# Shaping a minibinder for cell wall mannoprotein 1

The target is cell wall mannoprotein 1 from *Pseudogymnoascus*: MKFSTPLFALGFALSVTASPLEVRDIAAFKTVIASIQTDTDALDTAIKAFTSDGAAVQAGSDKLVGTINAGVTTINAQPVLSDLDALGLTTPVNTLNDHVTTVVDDSIAKKDAFATACLGPAVLADLEAQLAASKALATAVTAKVSDLLKPTAAQLAGKISANIQRGVDAFTGVAGC

The starting design is a 66-residue minibinder: SLSEFLDELGIEQLGSNGPNINVFKIKGDRYVAFVDDGEYILLNKDFKFIYFDTFEDLKNKIRSLV

A model of the two together, with the target as the first chain:
Amino acid sequence: MKFSTPLFALGFALSVTASPLEVRDIAAFKTVIASIQTDTDALDTAIKAFTSDGAAVQAGSDKLVGTINAGVTTINAQPVLSDLDALGLTTPVNTLNDHVTTVVDDSIAKKDAFATACLGPAVLADLEAQLAASKALATAVTAKVSDLLKPTAAQLAGKISANIQRGVDAFTGVAGC
Amino acid sequence: SLSEFLDELGIEQLGSNGPNINVFKIKGDRYVAFVDDGEYILLNKDFKFIYFDTFEDLKNKIRSLV
């Protein structure tokens, strides 16, 4: 009997707010994206502070790659998202891509400082590791959207990979010592 | 319906999942529209959500892209 309302769908709201199963289905994805954004920004802070000692940049890159790889594990454990929930990921992914743009731009702006410190090959290796991790994450997320949305997901993930590739290209051939 | 509207404009439809969601192409760009009782949403070529108050407003936006 369904005459009272979808309010018992809302009765959930006091303890199951907005259908907690739907919220939980997408929440893990959003948490992974947010964690990656946090570590992206931490790496950007280390890059902006870089003068000659690359330890903080290296640690930031390693942490970011680790966070992405942990995210792959988390996402692989999730059910396939509904189409509406999958569309709901586009805003946080676009926001993350804006932050990736910033860190890649800041890395390129520091290219001469990195080269002077003999860190060109190390930064290139870091960017290649970030690129590989981002592609693994894209594959994991794409497996969790409907066949209808897989090409759209791949295109959006391709924007992030293309952003990181700009960094790889800029640091290709930058000498060490 | 969304599919019928897109057909009327000659828009290349890439697929749908029931009557509520369609993926389509305009001038080589991919779009997603979602239509469900009170929810009228376009994911544009830059992956930005645009929310509309009515189906007619969503359709007018799509017309402007053609």

The binder lays its strands across a helical surface of the target. There, Leu84, Leu87, Leu148, Leu149 and Leu156 offer hydrophobic contact, among polar neighbours such as Asp83, Asn94 and Gln155. All structures and binding changes here are computational predictions, not experimental observations. Each round mutates the template, the best design so far.

## Across the binder's sheet

Round 1 combines Ser16→Asp/Val23→Ala/Phe34→Lys. Binder Ser16 grazes target Leu148, Val23 rests against that leucine, and Phe34 meets target Leu84. Predicted binding is far weaker, and no reliable pose emerges. Trimming hydrophobic surface while adding charges beside leucines is a plausible cause, though no single mutation can be blamed.

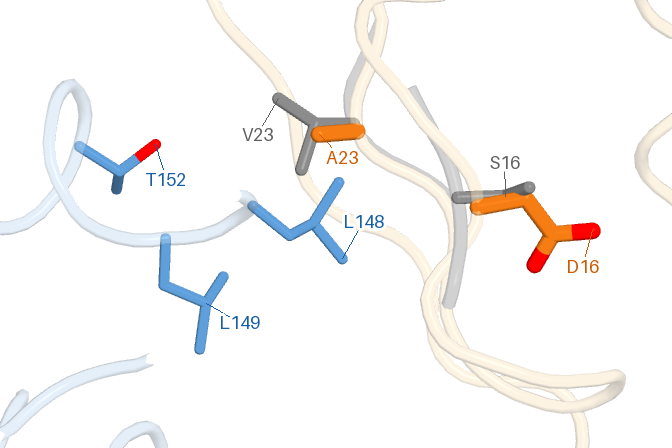
Val23→Ala and Ser16→Asp near target Leu148, Leu149 and Thr152, with old side chains gray, new ones orange and target residues blue. Throughout, dashed lines are the polar contacts of just the one model drawn; the text counts only contacts that most of the models share.

Round 2 tries Phe47→Arg. The binder's ring lies against target Thr152, Gln155, Leu156 and Lys159, while its backbone hydrogen-bonds to target Asn94. The result is a large predicted loss, with the binder's placement uncertain. Arginine's positive charge probably sits poorly beside a leucine and a lysine.

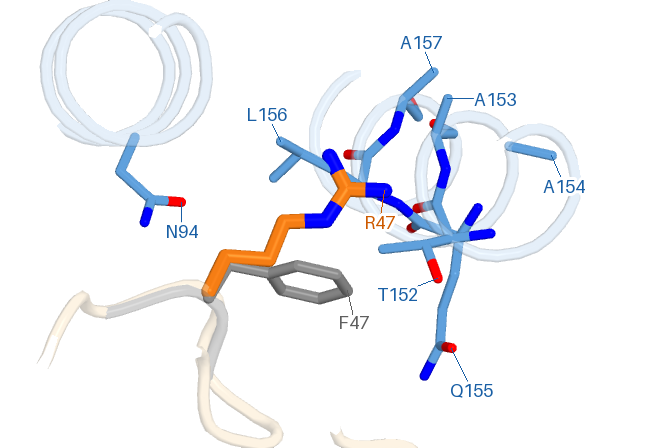
Phe47→Arg with target Asn94, Thr152, Gln155 and Leu156.

## The second strand and its preceding loop

In round 3, Pro19→Lys changes a binder loop residue with no lasting target contact. Predicted binding is much stronger, and this becomes the template. Lys19 finds no steady partner either, but binder Arg30 gains target Pro151 and binder Phe49 gains target Thr90. Binder Asn17 and Ile21 release target Asp83 and Leu148, respectively. Removing proline's backbone constraint may let the binder settle differently.

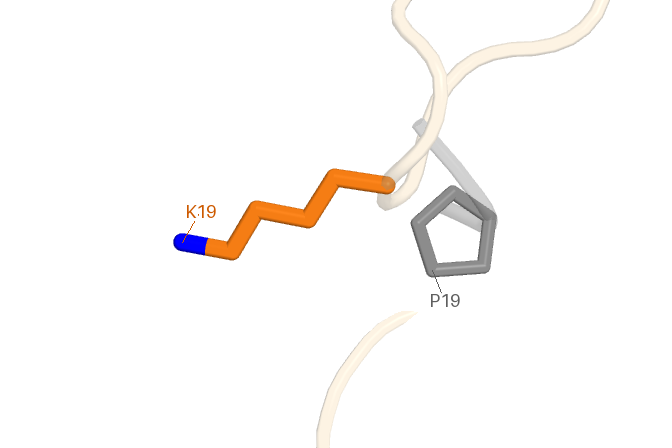
Pro19→Lys in the binder's loop.

Round 4 makes Asn22→His, at a strand position without a stable target contact. Predicted binding is about the same, so the template stays. Histidine also leaves the target alone, which likely explains the tolerance.

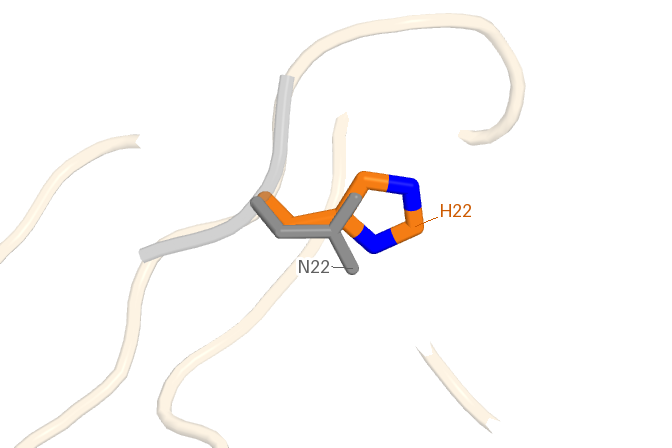
Asn22→His on the binder.

## Around target Gln155 and Leu156

Round 5 tests Phe47→Val, removing the ring that touches target Thr152, Gln155, Leu156 and Lys159. A predicted gain makes this the template. Valine keeps target Gln155, Leu156 and the backbone bond to Asn94, and binder Lys45 adds a backbone hydrogen bond to Gln155. Binder Val32 and Leu43 lose target Leu87 and Thr90, respectively. A smaller hydrophobic group may let the nearby backbone approach.

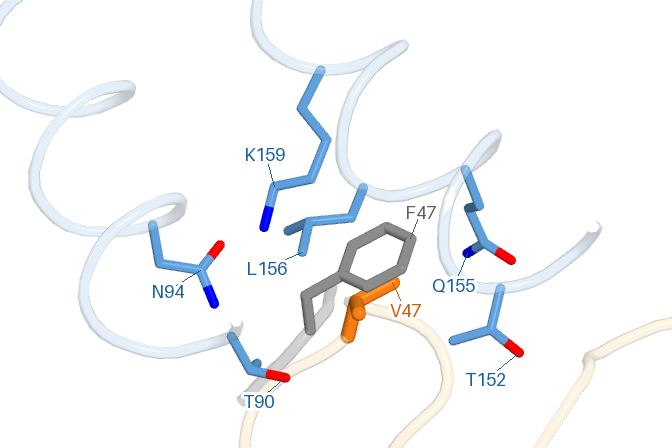
Phe47→Val beside target Asn94, Gln155 and Leu156.

Round 6 brings Ile21→Val/Glu39→Gln/Val47→Phe. Binder Ile21 touches target Asp83 and Leu87, Glu39 contacts the target's N-terminus, and Val47 sits against target Gln155 and Leu156. Predicted binding is stronger, and all three mutations carry forward.

Val21 now bridges target Leu87 and Leu148, Gln39 lets go of the terminus, and Phe47 recovers its wider footprint. Binder Asn17 and Arg30 hydrogen-bond to target Asp83 and Gln155, and binder Val32 regains target Leu87, while binder Lys45 and Asp46 lose backbone bonds. A better fit on the leucines may be responsible, but the mutations' contributions cannot be separated.

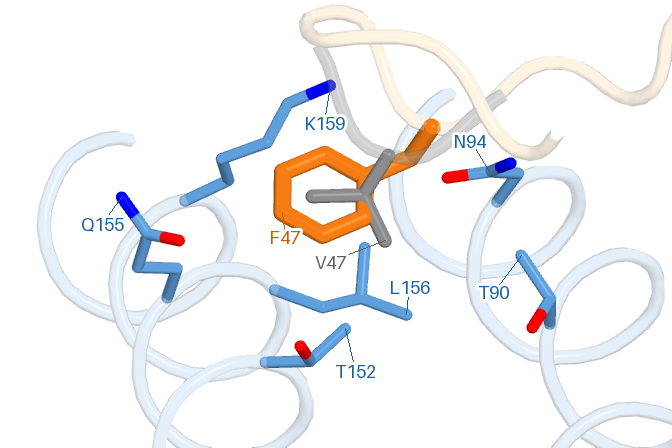
Val47→Phe beside target Thr152, Gln155, Leu156 and Lys159.

## The first and fifth strands

Round 7 introduces Ser16→Trp where the binder just brushes target Leu148. Predicted binding weakens, and the mutation is dropped. Tryptophan makes no fuller contact, while binder Phe34 loses target Leu87 and binder Asp36 loses target Leu84. Its bulk may disturb the fit elsewhere.

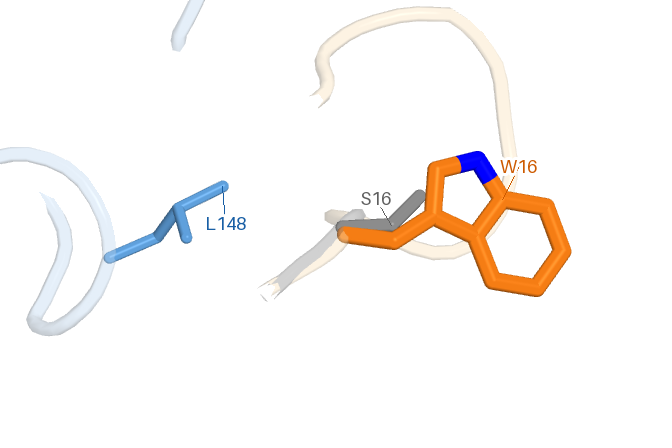
Ser16→Trp near target Leu148.

Phe49→His, in round 8, replaces a ring resting on target Thr90. There is little predicted change, and the template keeps phenylalanine. Histidine hydrogen-bonds to Thr90 and the backbone of target Leu87, while binder Arg30 loses target Pro151. The new bonds may only repay the cost of taking a polar ring out of water.

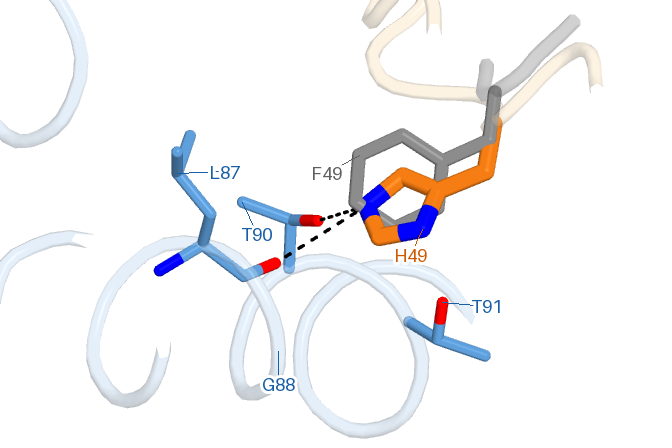
Phe49→His with target Leu87, Gly88, Thr90 and Thr91.

Round 9 applies Phe47→Val to the current template, whose ring again spans target Thr152, Gln155, Leu156 and Lys159. Predicted binding holds level, and Phe47 stays. Valine keeps the backbone bond to target Asn94 and all of that packing except Thr152, which binder Val32 picks up. Its earlier advantage apparently depends on the surrounding sequence.

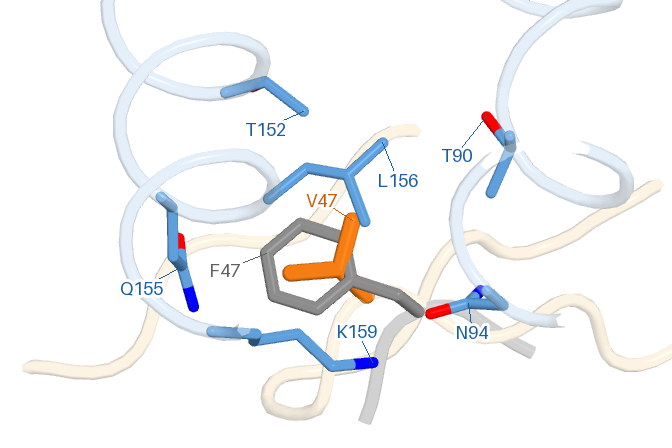
Phe47→Val among target Thr152, Gln155, Leu156 and Lys159.

## Around target Asp83, Leu84 and Leu87

Round 10, Asn20→Gly, removes a loop side chain that leans on target Leu84. Neither a gain nor a loss is predicted, and the template stands. That contact disappears, along with binder Asp36's contact with Leu84 and binder Arg30's hydrogen bond to target Gln155, suggesting that these are dispensable here.

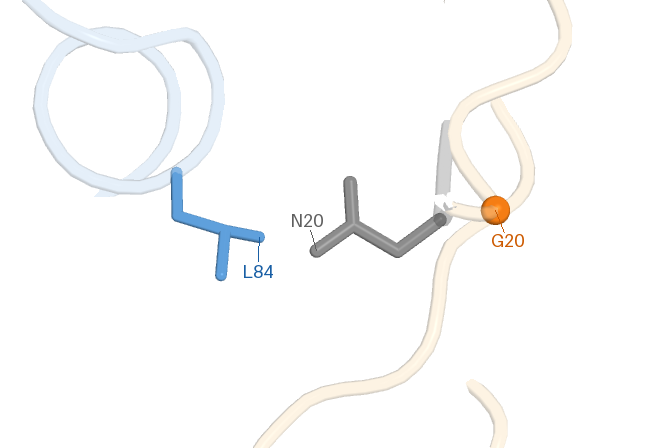
Asn20→Gly near target Leu84.

In round 11, Asp36→Thr alters another binder residue lying against target Leu84. The predicted loss is large, so aspartate remains. Threonine has no stable target contact, and binder Phe34 slips off target Leu87. Round 10 tolerates losing Asp36's contact, so the cause may be indirect, perhaps the branched side chain disturbing its neighbours.

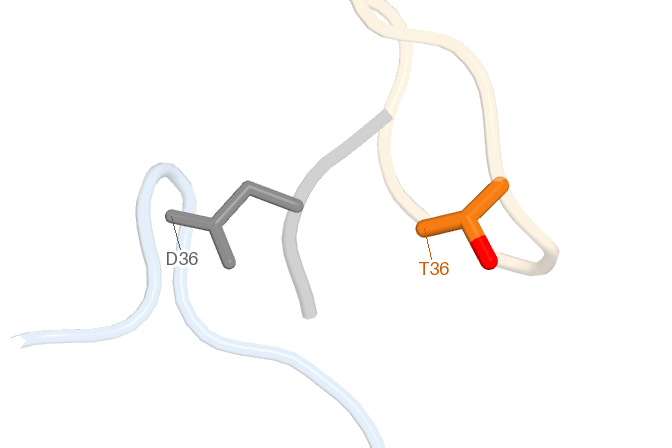
Asp36→Thr on the binder.

Round 12 tries Val32→Tyr, at a position touching target Leu87 and Leu149. Predicted binding is much weaker, and valine is retained. Tyrosine keeps both leucines and hydrogen-bonds to target Thr152, but the binder shifts, and its Arg30 loses target Pro151, Thr152 and Gln155. The large ring seems to crowd out the arginine.

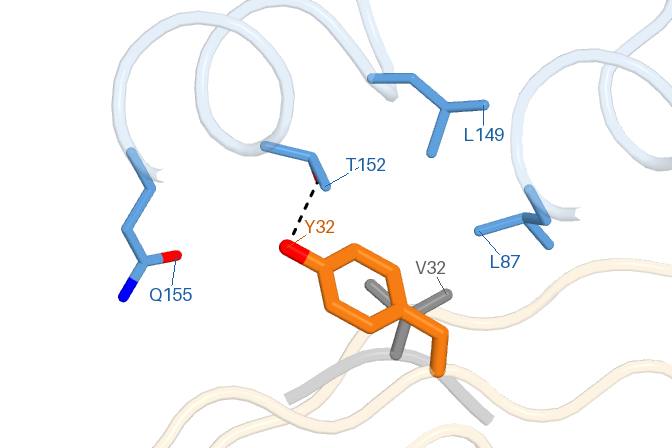
Val32→Tyr with target Leu87, Leu149, Thr152 and Gln155.

Round 13 makes Phe34→Met, exchanging the ring that covers target Leu84 and Leu87. A predicted loss leaves the template unchanged. Methionine reaches both leucines too, so the contacts alone do not explain it. Its flexible chain may cost more to hold in place.

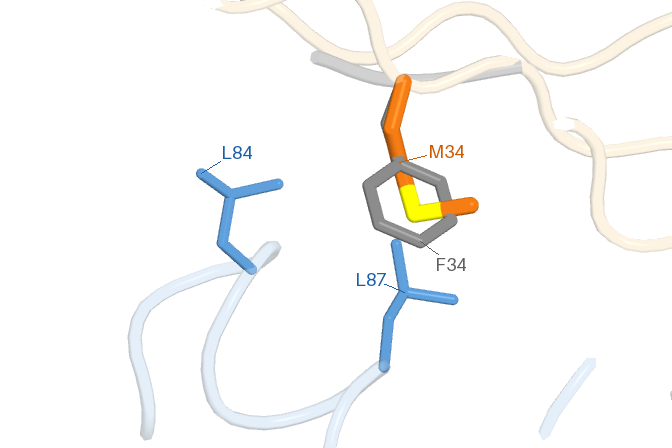
Phe34→Met against target Leu84 and Leu87.

With Val35→Trp, round 14 enlarges a binder residue that only skims target Leu84. Predicted binding is essentially unchanged, and the mutation is not kept. Tryptophan is equally peripheral, probably because this position points away from the interface.

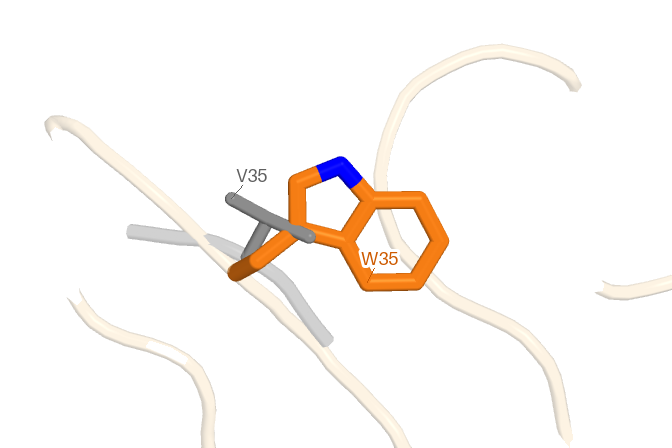
Val35→Trp on the binder.

Round 15 combines Ser16→Ile/Asn17→Phe/Asp46→Glu. Binder Asn17 hydrogen-bonds to target Asp83, while Ser16 and Asp46 lightly touch target Leu148 and Lys159, respectively. A large predicted loss follows, with no dependable pose, and the set is discarded. Phenylalanine's side chain cannot replace asparagine's hydrogen bond, though any of the mutations could contribute.

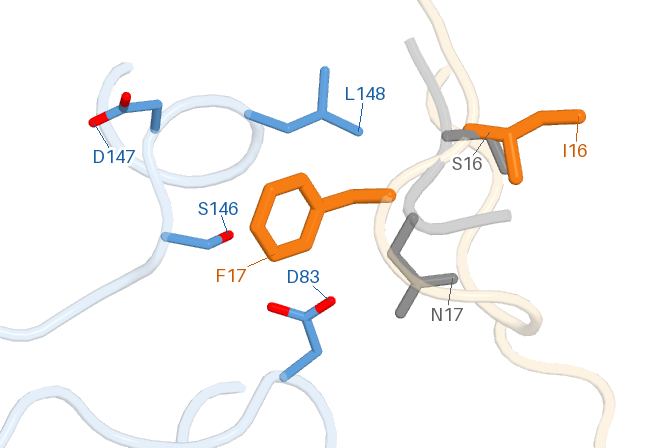
Asn17→Phe and Ser16→Ile near target Asp83, Ser146, Asp147 and Leu148.

Round 16 tests Phe34→Ile, again replacing the ring over target Leu84 and Leu87. Predicted binding is comparable, and the template keeps Phe34. Isoleucine holds Leu87 but trades Leu84 for target Leu21, which binder Ile41 and Phe49 also reach. This new packing may offset losses elsewhere, including binder Val32's contact with target Leu149.

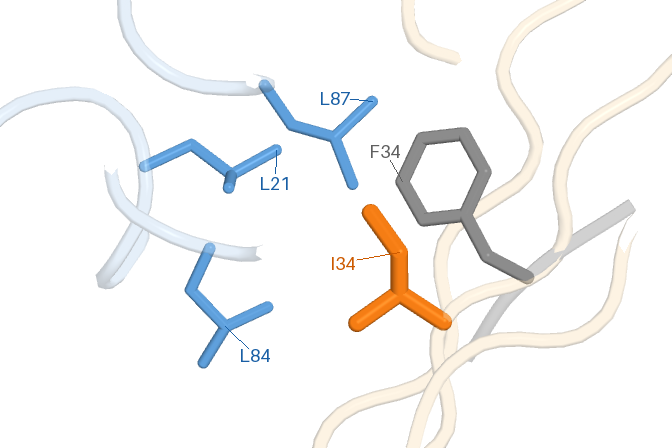
Phe34→Ile with target Leu21, Leu84 and Leu87.

## The whole interface

The best design is the round 6 template, with far stronger predicted binding than the start. It carries Pro19→Lys/Ile21→Val/Glu39→Gln: SLSEFLDELGIEQLGSNGKNVNVFKIKGDRYVAFVDDGQYILLNKDFKFIYFDTFEDLKNKIRSLV

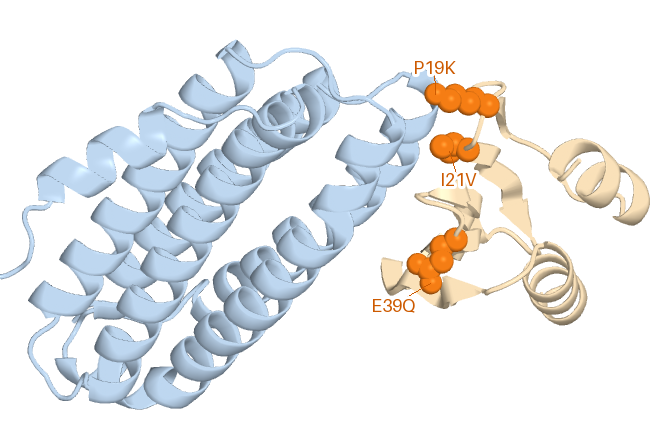
The final complex, with the target pale blue, the binder pale orange and side chains that differ from the start as orange spheres.

The predictions favor a hydrophobic strand surface sized to the target's leucines. Compact valines at binder positions 21, 23 and 32 cover target Leu87, Leu148 and Leu149. Binder position 34 suits phenylalanine or isoleucine better than methionine. Position 47 takes phenylalanine or valine against target Leu156, with its backbone bonded to target Asn94, and position 49 accepts phenylalanine or histidine beside target Thr90.

Around that core, the favored binder keeps polar residues: Asn17 by target Asp83, Arg30 along target Pro151, Thr152 and Gln155, and Asp36 by target Leu84. Lysine is favored over proline at binder position 19, even without a steady contact of its own.

On the binder, the predictions argue against arginine at 47, bulky aromatics at 16 and 32, and threonine at 36. Extra contacts appear to be worth little when making them displaces a neighbour.